# Tuning a nanobody against a DUF3783 protein

The target is a DUF3783 domain-containing protein from Clostridiaceae. Its binding site combines a beta strand open to backbone pairing with neighbouring helices and loops.

Target sequence: MSRRSIIVFGFNDVEKSKLKAIANKYRSETIIIENNMMNLKMEEIVHGLKLNKSMIEGKKENLINEKVILFNDFKEEDLNKIIGDIRVCKDLNCILAVVTPTSINWTFEYLVYHLIEEREWFKNNNQ

Starting nanobody: DVQLVESGGGLVQPGGSLRLSCAASGDTSIVDTTGWYRQAPGKQRELVATIASNGTTNYADSVKGRFTISRDNAKNTVYLQMNSLRPEDTAVYYCNAYVGIIIDYSKDYWGQGTLVTVSS

Folding the sequences together gives this model.
């Protein structure tokens, strides 16, 4: 079974509830990343390793101040629609990115730093 | 921008081999995935093989065991070694680069294609 999911980080409880509601419209799971999950590989995250409650006590080691939504296994049509729904909600402004065959093998932390660098690269080269 | 130039296509007999090359130039540092697609006359373009920036490869079932994708980072070139070619492999082969993974910045780049004809 192909498993469709959004992976979300940096949101408060109200925002998480909105994201879950939006994702449910597309029959998508919502996977919430907490600070103690930063060292998990994206492959582990998207395959539902819920045992990530393994009590990893690293939440203060990664003070990333970003809101991130990652899309996993969305077809292009549905991807465009869910992005539209998210963008209607101004409080959900964040980095929107896809999980790829490359990034599936990265840790969540590495992926987020990569996104920050990619954003900066495009800002500097989009003139 | 990324520019992709394919080469290595041609006419080959069934059972033969060809090696396609895709030379990349431009802003190649942010390429996430490079791949080969093919389109036979009257058919939709289909994925053949991909290689991610970390070296992970993926293949269509129809080519597994016969085709190998590889990369030479020094030359910014991706190769498709095609062995045991069959008439049904006849198609225009396109190189593709997927650049960036942030939604607003990500983009697909395509080469012009190179024709592979497999016939006796």
């Amino acid at each position: 079974m192909s498993r469709r999911s959004i992976i979300v980080f940096g949101f408060n409880d109200v925002e998480k509830s909105k994201l879950k509601a939006i994702a449910n419209k597309y029959r998508s799971e919502t996977i919430i990343i907490e600070n103690n999950m930063m060292n998990l590989k994206m492959e582990e995250i998207v395959h539902g390793l819920k045992l990530n409650k393994s009590m990893i006590e690293g939440k203060k080691e990664n003070l990333i101040n970003e809101k991130v939504i990652l899309f996993n296994d969305f077809k292009e049509e549905d991807l465009n629609k869910i992005i539209g729904d998210i963008r209607v909600c101004k409080d959900l402004n964040c980095i929107l990115a896809v999980v790829t065959p490359t990034s599936i093998n990265w840790t969540f932390e590495y992926l987020v730093y990569h996104l920050i660098e990619e954003r900066e690269w495009f800002k500097n080269n989009n003139q | 921008d990324v520019q992709l130039v394919e080469s290595g296509g041609g006419l080959v007999q069934p059972g033969g081999s060809l090696r396609l090359s895709c030379a990349a130039s431009g802003d190649t540092s942010i390429v996430d995935t490079t791949g080969w697609y093919r389109q036979a006359p009257g058919k939709q373009r289909e994925l053949v093989a991909t290689i991610a920036s970390n070296g992970t490869t993926n293949y269509a079932d129809s080519v597994k065991g016969r085709f190998t994708i590889s990369r030479d980072n020094a030359k910014n070139t991706v190769y498709l070694q095609m062995n045991s070619l069959r008439p049904e492999d006849t198609a225009v082969y396109y190189c593709n680069a997927y650049v960036g993974i942030i939604i607003d910045y990500s983009k697909d780049y395509w080469g012009q294609g190179t024709l592979v004809t497999v016939s006796s």

Numbering runs sequentially along each chain, without an antibody scheme. All structures and binding changes here are computed, not measured.

At the start, the nanobody's CDR3 loop pairs with the target's strand at L96 and V98. CDR1 reaches target T100, T102, W121 and F122, while CDR2 also meets T102. Each trial mutates the running best, initially this starting design.

## Trial 1: A52->V and I103->S

What happens when CDR2 gains a valine and CDR3 a serine?

Result: Predicted binding is reduced. Originally, binder A52 touches target T102, and binder I103 rests against target I83, L96 and A97. The variant cannot be placed reliably. Polar serine may suit that hydrophobic patch poorly, but either mutation could be responsible.

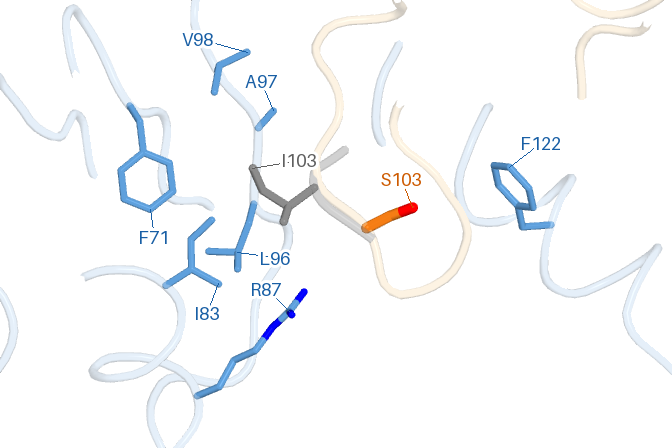
I103->S near target I83, L96 and A97, with the old side chain gray, the new one orange and target residues blue. Each close-up shows one of several predicted models, with close polar atoms joined by dashes; the discussion ignores those that don't recur across predictions.

## Trial 2: D32->E

Can this CDR1 acid grow by one carbon?

Result: The modelled interaction gets weaker. Binder D32 hydrogen-bonds to target T100 and has a backbone hydrogen bond with T102, whereas glutamate yields no dependable structure. Since the charge is preserved, reach probably matters.

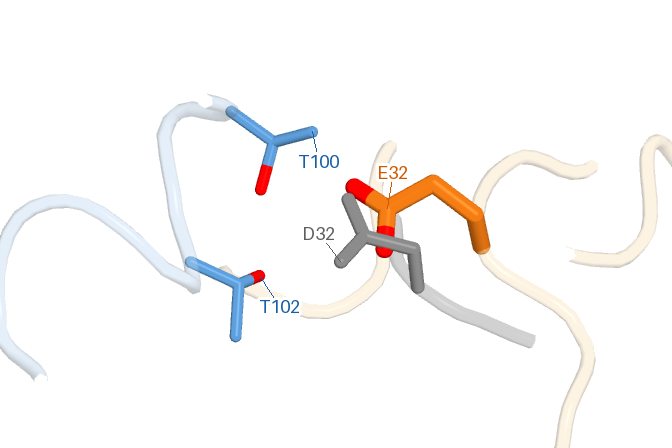
D32->E beside target T100 and T102.

## Trial 3: D27->L, T33->I and Y98->R

How do two hydrophobic CDR1 residues and a CDR3 arginine fare?

Result: Predicted binding is essentially unchanged, so the starting design stays. Binder position 27 leaves target W121, and positions 33 and 98 lose glancing contacts with target T102 and V98. Possibly compensating, binder T28 now meets target W121 and binder I30 reaches target H114.

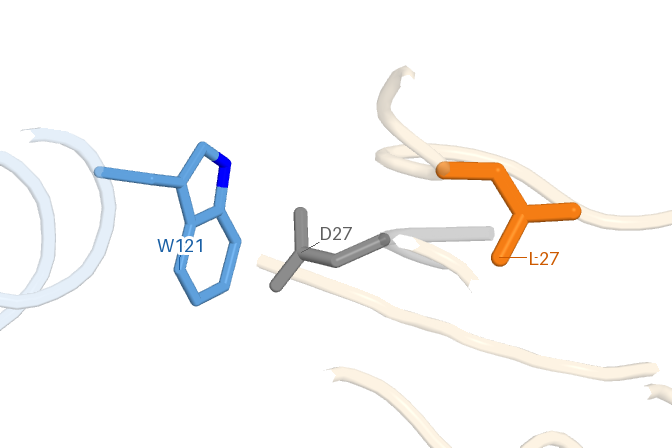
D27->L beside target W121.

## Trial 4: S53->I and I103->W

What does extra bulk in CDR2 and CDR3 do?

Result: The pair is predicted to destabilize the complex. Beforehand, binder S53 has a backbone hydrogen bond with target T102, and binder I103 occupies the patch around target L96. The new arrangement is uncertain, though crowding at either spot is plausible.

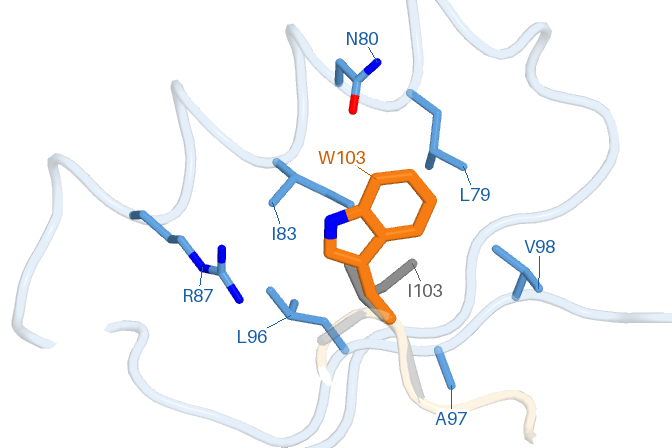
I103->W near target L79, I83 and L96.

## Trial 5: I101->F

Does an aromatic ring suit this CDR3 position?

Result: Predicted affinity falls. Binder I101 pairs its backbone with target V98 and nestles against T100, H114 and L115. Phenylalanine gives no trustworthy pose, perhaps because its ring is too large for that space.

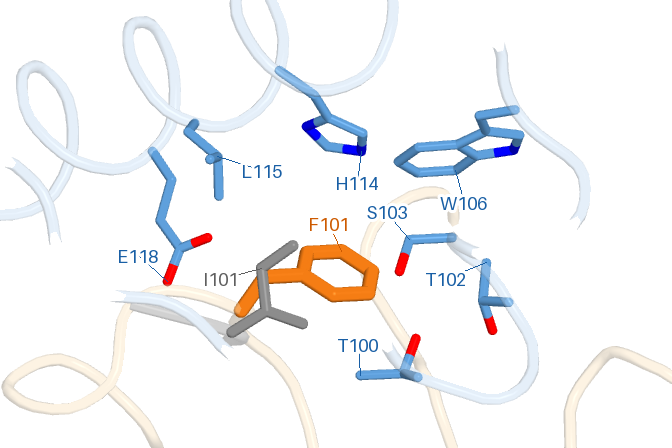
I101->F among target T100, H114 and L115.

## Trial 6: Y105->N

What if a small amide replaces this CDR3 tyrosine?

Result: The variant underperforms in silico. Binder Y105 lies against target R119 and F122, and the asparagine's placement is unresolved. In this design, nothing may make up for the ring's lost surface.

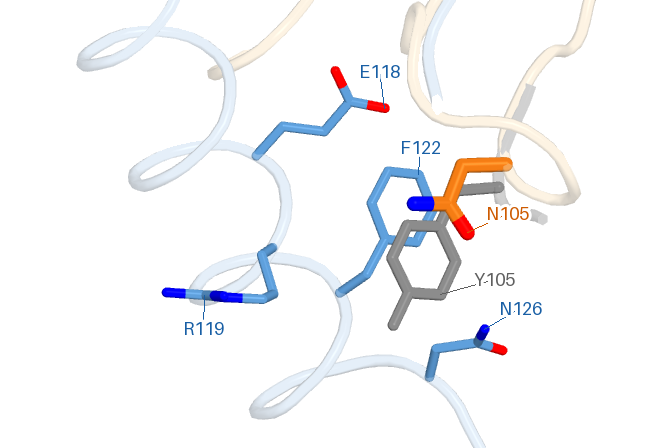
Y105->N near target E118, R119 and F122.

## Trial 7: I101->V, I103->L and D104->F

How does CDR3 respond to reshaped hydrophobic residues and one less charge?

Result: Predicted affinity falls sharply. Both binder isoleucines normally pair with the target's strand, while binder D104 forms a salt bridge with target R87. No clear binding mode emerges. Phenylalanine cannot form that bridge, but its share of the loss is unknown.

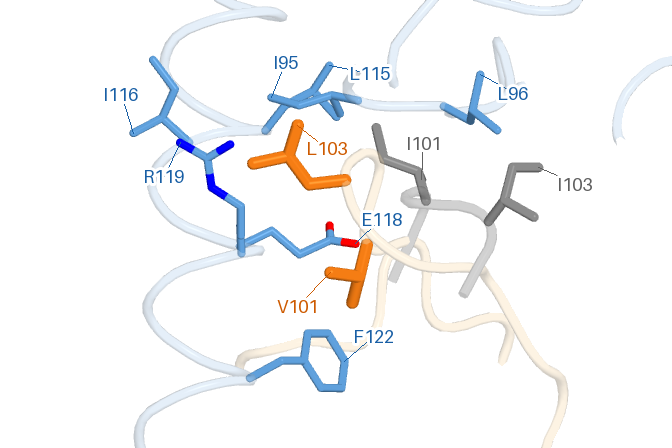
I101->V and I103->L overlaid on the earlier design's pose, near target I95, L96 and L115.

## Trial 8: D27->M

Can methionine stand in for this CDR1 aspartate?

Result: Predicted binding is reduced. Binder D27 leans on target W121, and the variant's contacts cannot be established. That contact alone does not explain the outcome, since trial 3 gives it up without net cost.

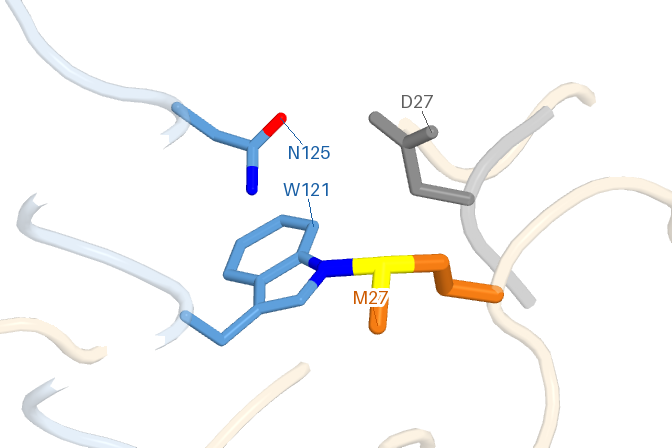
D27->M near target W121 and N125.

## Trial 9: I102->S, I103->L and Y105->E

What comes of a more polar CDR3?

Result: The modelled interaction weakens. In the running best, binder I102 sits among target I95, L115, E118 and R119, with binder I103 on the strand and Y105 on a helix. The variant has no reliable placement. Lost hydrophobic surface is a likely contributor.

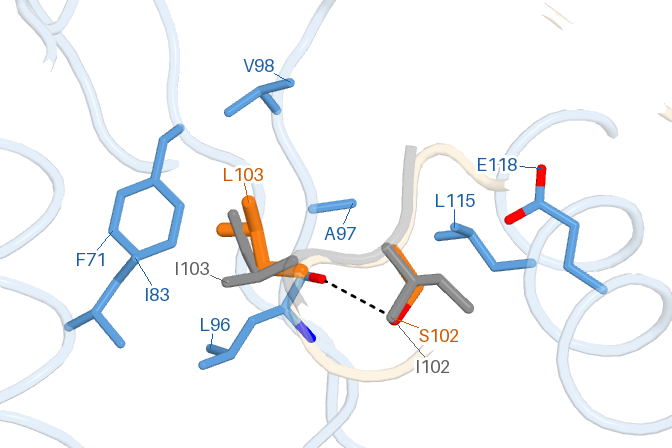
I102->S and I103->L near target I83, L96 and L115.

## Trial 10: Y98->R, I103->D and D104->G

What happens when CDR3's charges are rearranged?

Result: These mutations are predicted to destabilize the complex severely, leaving its geometry unclear. Binder Y98 only grazes target V98, and its mutation also appears in the neutral trial 3. Suspicion therefore falls on charging binder position 103, which faces a hydrophobic patch, and removing the bridge to target R87.

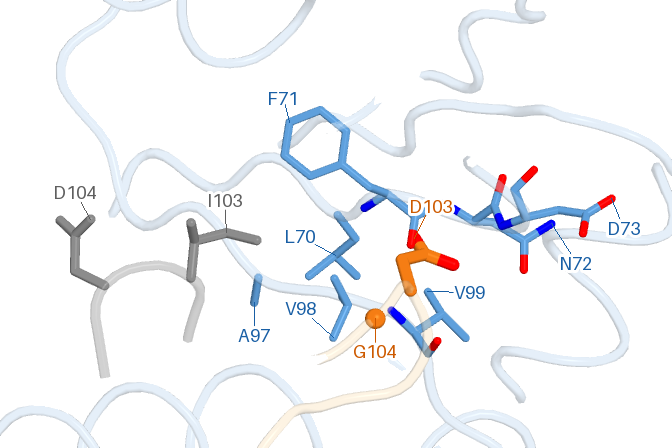
I103->D and D104->G overlaid on the earlier design's pose, near target F71, A97 and V98.

## Trial 11: I102->F

Is phenylalanine a match for the middle of CDR3's three isoleucines?

Result: It underperforms in silico. Binder I102 fits between target I95 on the strand and L115 on a helix. The ring's position is undetermined, but this gap may prefer a compact, branched side chain.

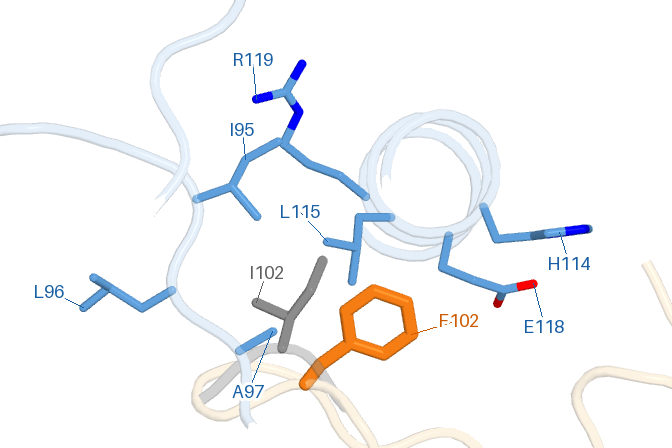
I102->F among target I95, L115, E118 and R119.

## Trial 12: I30->F

What does the same swap do in CDR1?

Result: Predicted affinity rises, and this variant becomes the running best. Binder I30 touches target W121 and F122, whereas F30 lies against H114, E117, E118 and W121. The broad ring plausibly covers this helix face more fully, including the carbon portions of the glutamates.

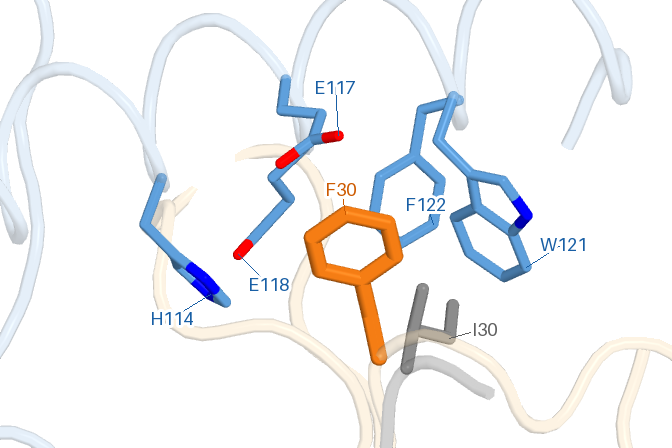
I30->F beside target H114, E117, E118 and W121.

## Trial 13: I102->F

With binder F30 in place, how does phenylalanine fare at 102?

Result: The modelled interaction gets much weaker. Binder F102 keeps isoleucine's partners, target I95, L115, E118 and R119, but binder Y105 loses touch with target R119. The ring may displace its neighbour, although the contacts hardly explain so large a drop.

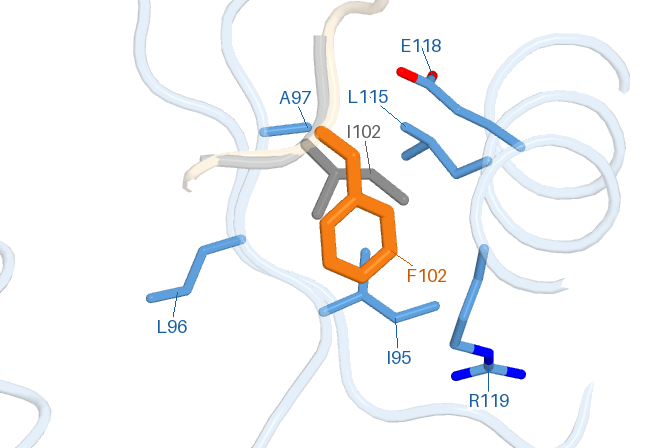
I102->F near target I95, L115 and R119.

## Trial 14: Y98->N, Y105->F and K107->R

What follows from replacing two tyrosines and a lysine in CDR3?

Result: Predicted binding holds about level, and the mutations are not kept. Binder F105 meets target R119 and F122 just as tyrosine does, suggesting the hydroxyl is dispensable. Binder position 98 loses a faint contact with target V98, and position 107 has no lasting partner either way.

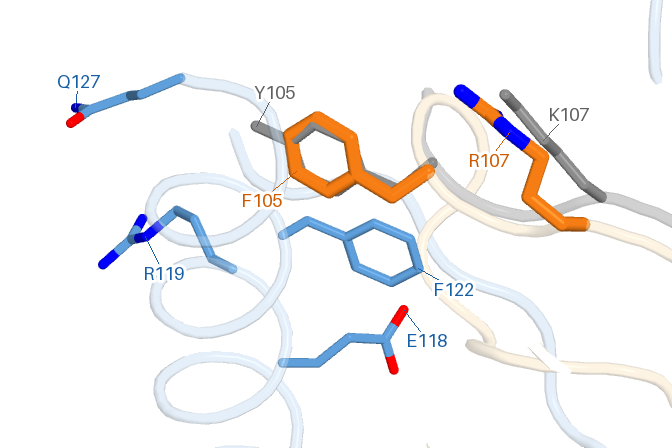
Y105->F and K107->R with target E118, R119, F122 and Q127.

## Trial 15: D27->Y, D32->I and D104->T

What if three binder aspartates become uncharged?

Result: Predicted binding is greatly reduced, with no convincing pose. The original residues respectively touch target W121, hydrogen-bond to T100 and T102, and pair with R87. Sacrificing those polar links probably hurts, though no single mutation can be blamed.

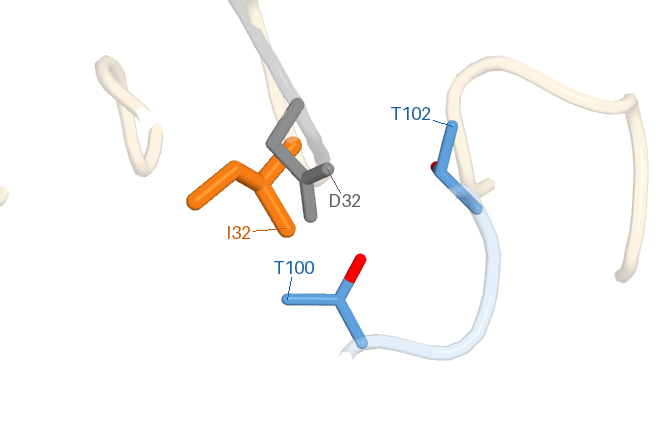
D32->I overlaid on the earlier design's pose, beside target T100 and T102.

## Trial 16: N54->P, Y105->N and S106->I

How does a CDR2 proline combine with two adjacent CDR3 mutations?

Result: The trio is predicted to stabilize the complex and is carried forward. Binder position 54 trades a hydrogen bond to target P101's backbone for contact with target N105. The binder's own N105 gives up target R119, keeps F122 and hydrogen-bonds to E118. Binder I106 newly reaches target V98, while binder D32 loses a hydrogen bond to target T102.

Because Y105->N alone underperforms in trial 6, its effect seems to depend on context, or the other mutations outweigh it.

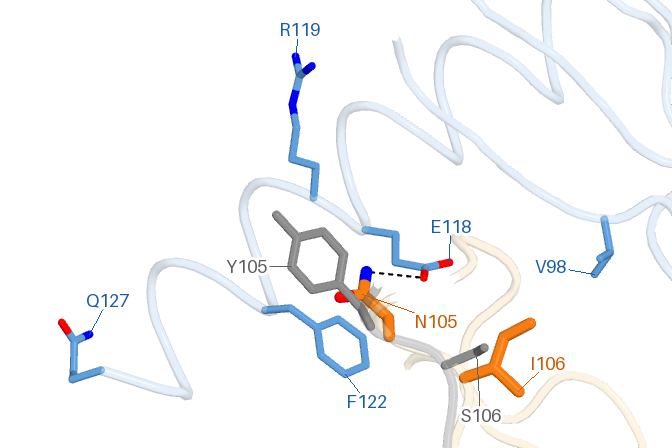
Y105->N and S106->I near target V98, E118 and F122.

## Trial 17: N58->D and Y98->I

What do an acid in CDR2 and an isoleucine at CDR3's base bring?

Result: The pair outperforms the running best in silico and replaces it. Neither position consistently touches the target before or after, so the contacts leave this gain unexplained.

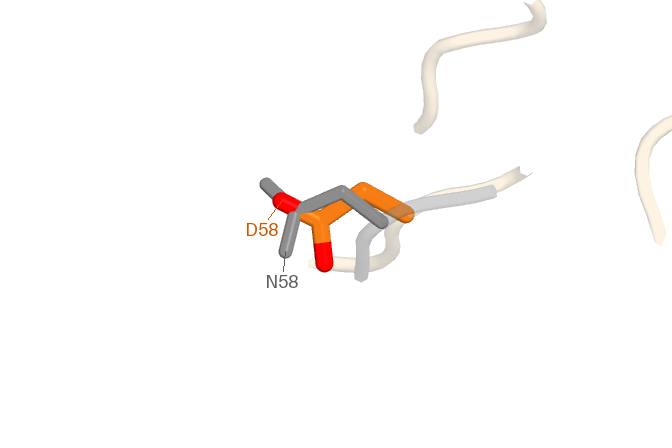
N58->D, with no target residue close enough to draw.

## The final design

The overall best carries I30->F, N54->P, N58->D, Y98->I, Y105->N and S106->I. Its interface is modelled with confidence, and predicted binding is greatly improved over the start.

Final nanobody: DVQLVESGGGLVQPGGSLRLSCAASGDTSFVDTTGWYRQAPGKQRELVATIASPGTTDYADSVKGRFTISRDNAKNTVYLQMNSLRPEDTAVYYCNAIVGIIIDNIKDYWGQGTLVTVSS

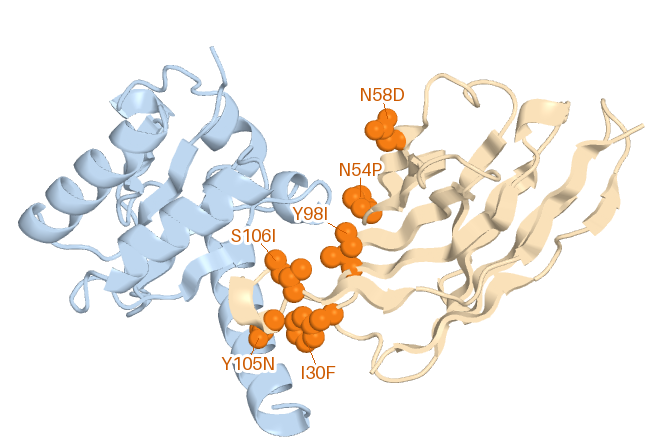
The final complex, with the target pale blue, the binder pale orange and side chains that differ from the start as orange spheres.

## What does this target want from a binder?

The predictions favor a CDR3 that pairs its backbone with target L96 and V98, with isoleucines at binder positions 101 to 103 filling the hydrophobic surface alongside. They also favor aspartate at binder 32 for target T100, and at binder 104 for target R87, although positions 103 and 104 are only ever mutated in combination.

An aromatic ring is favored at binder 30, against the target helix from H114 to W121. Binder 105 stays in contact with target F122, either as a ring or, in the company of binder P54 and I106, as an asparagine bonding to target E118.

The predictions argue against phenylalanine at binder 101 or 102, a longer acid at 32 and methionine at 27. More tentatively, they disfavor polar or bulky residues at 103 and losing the charge at 104.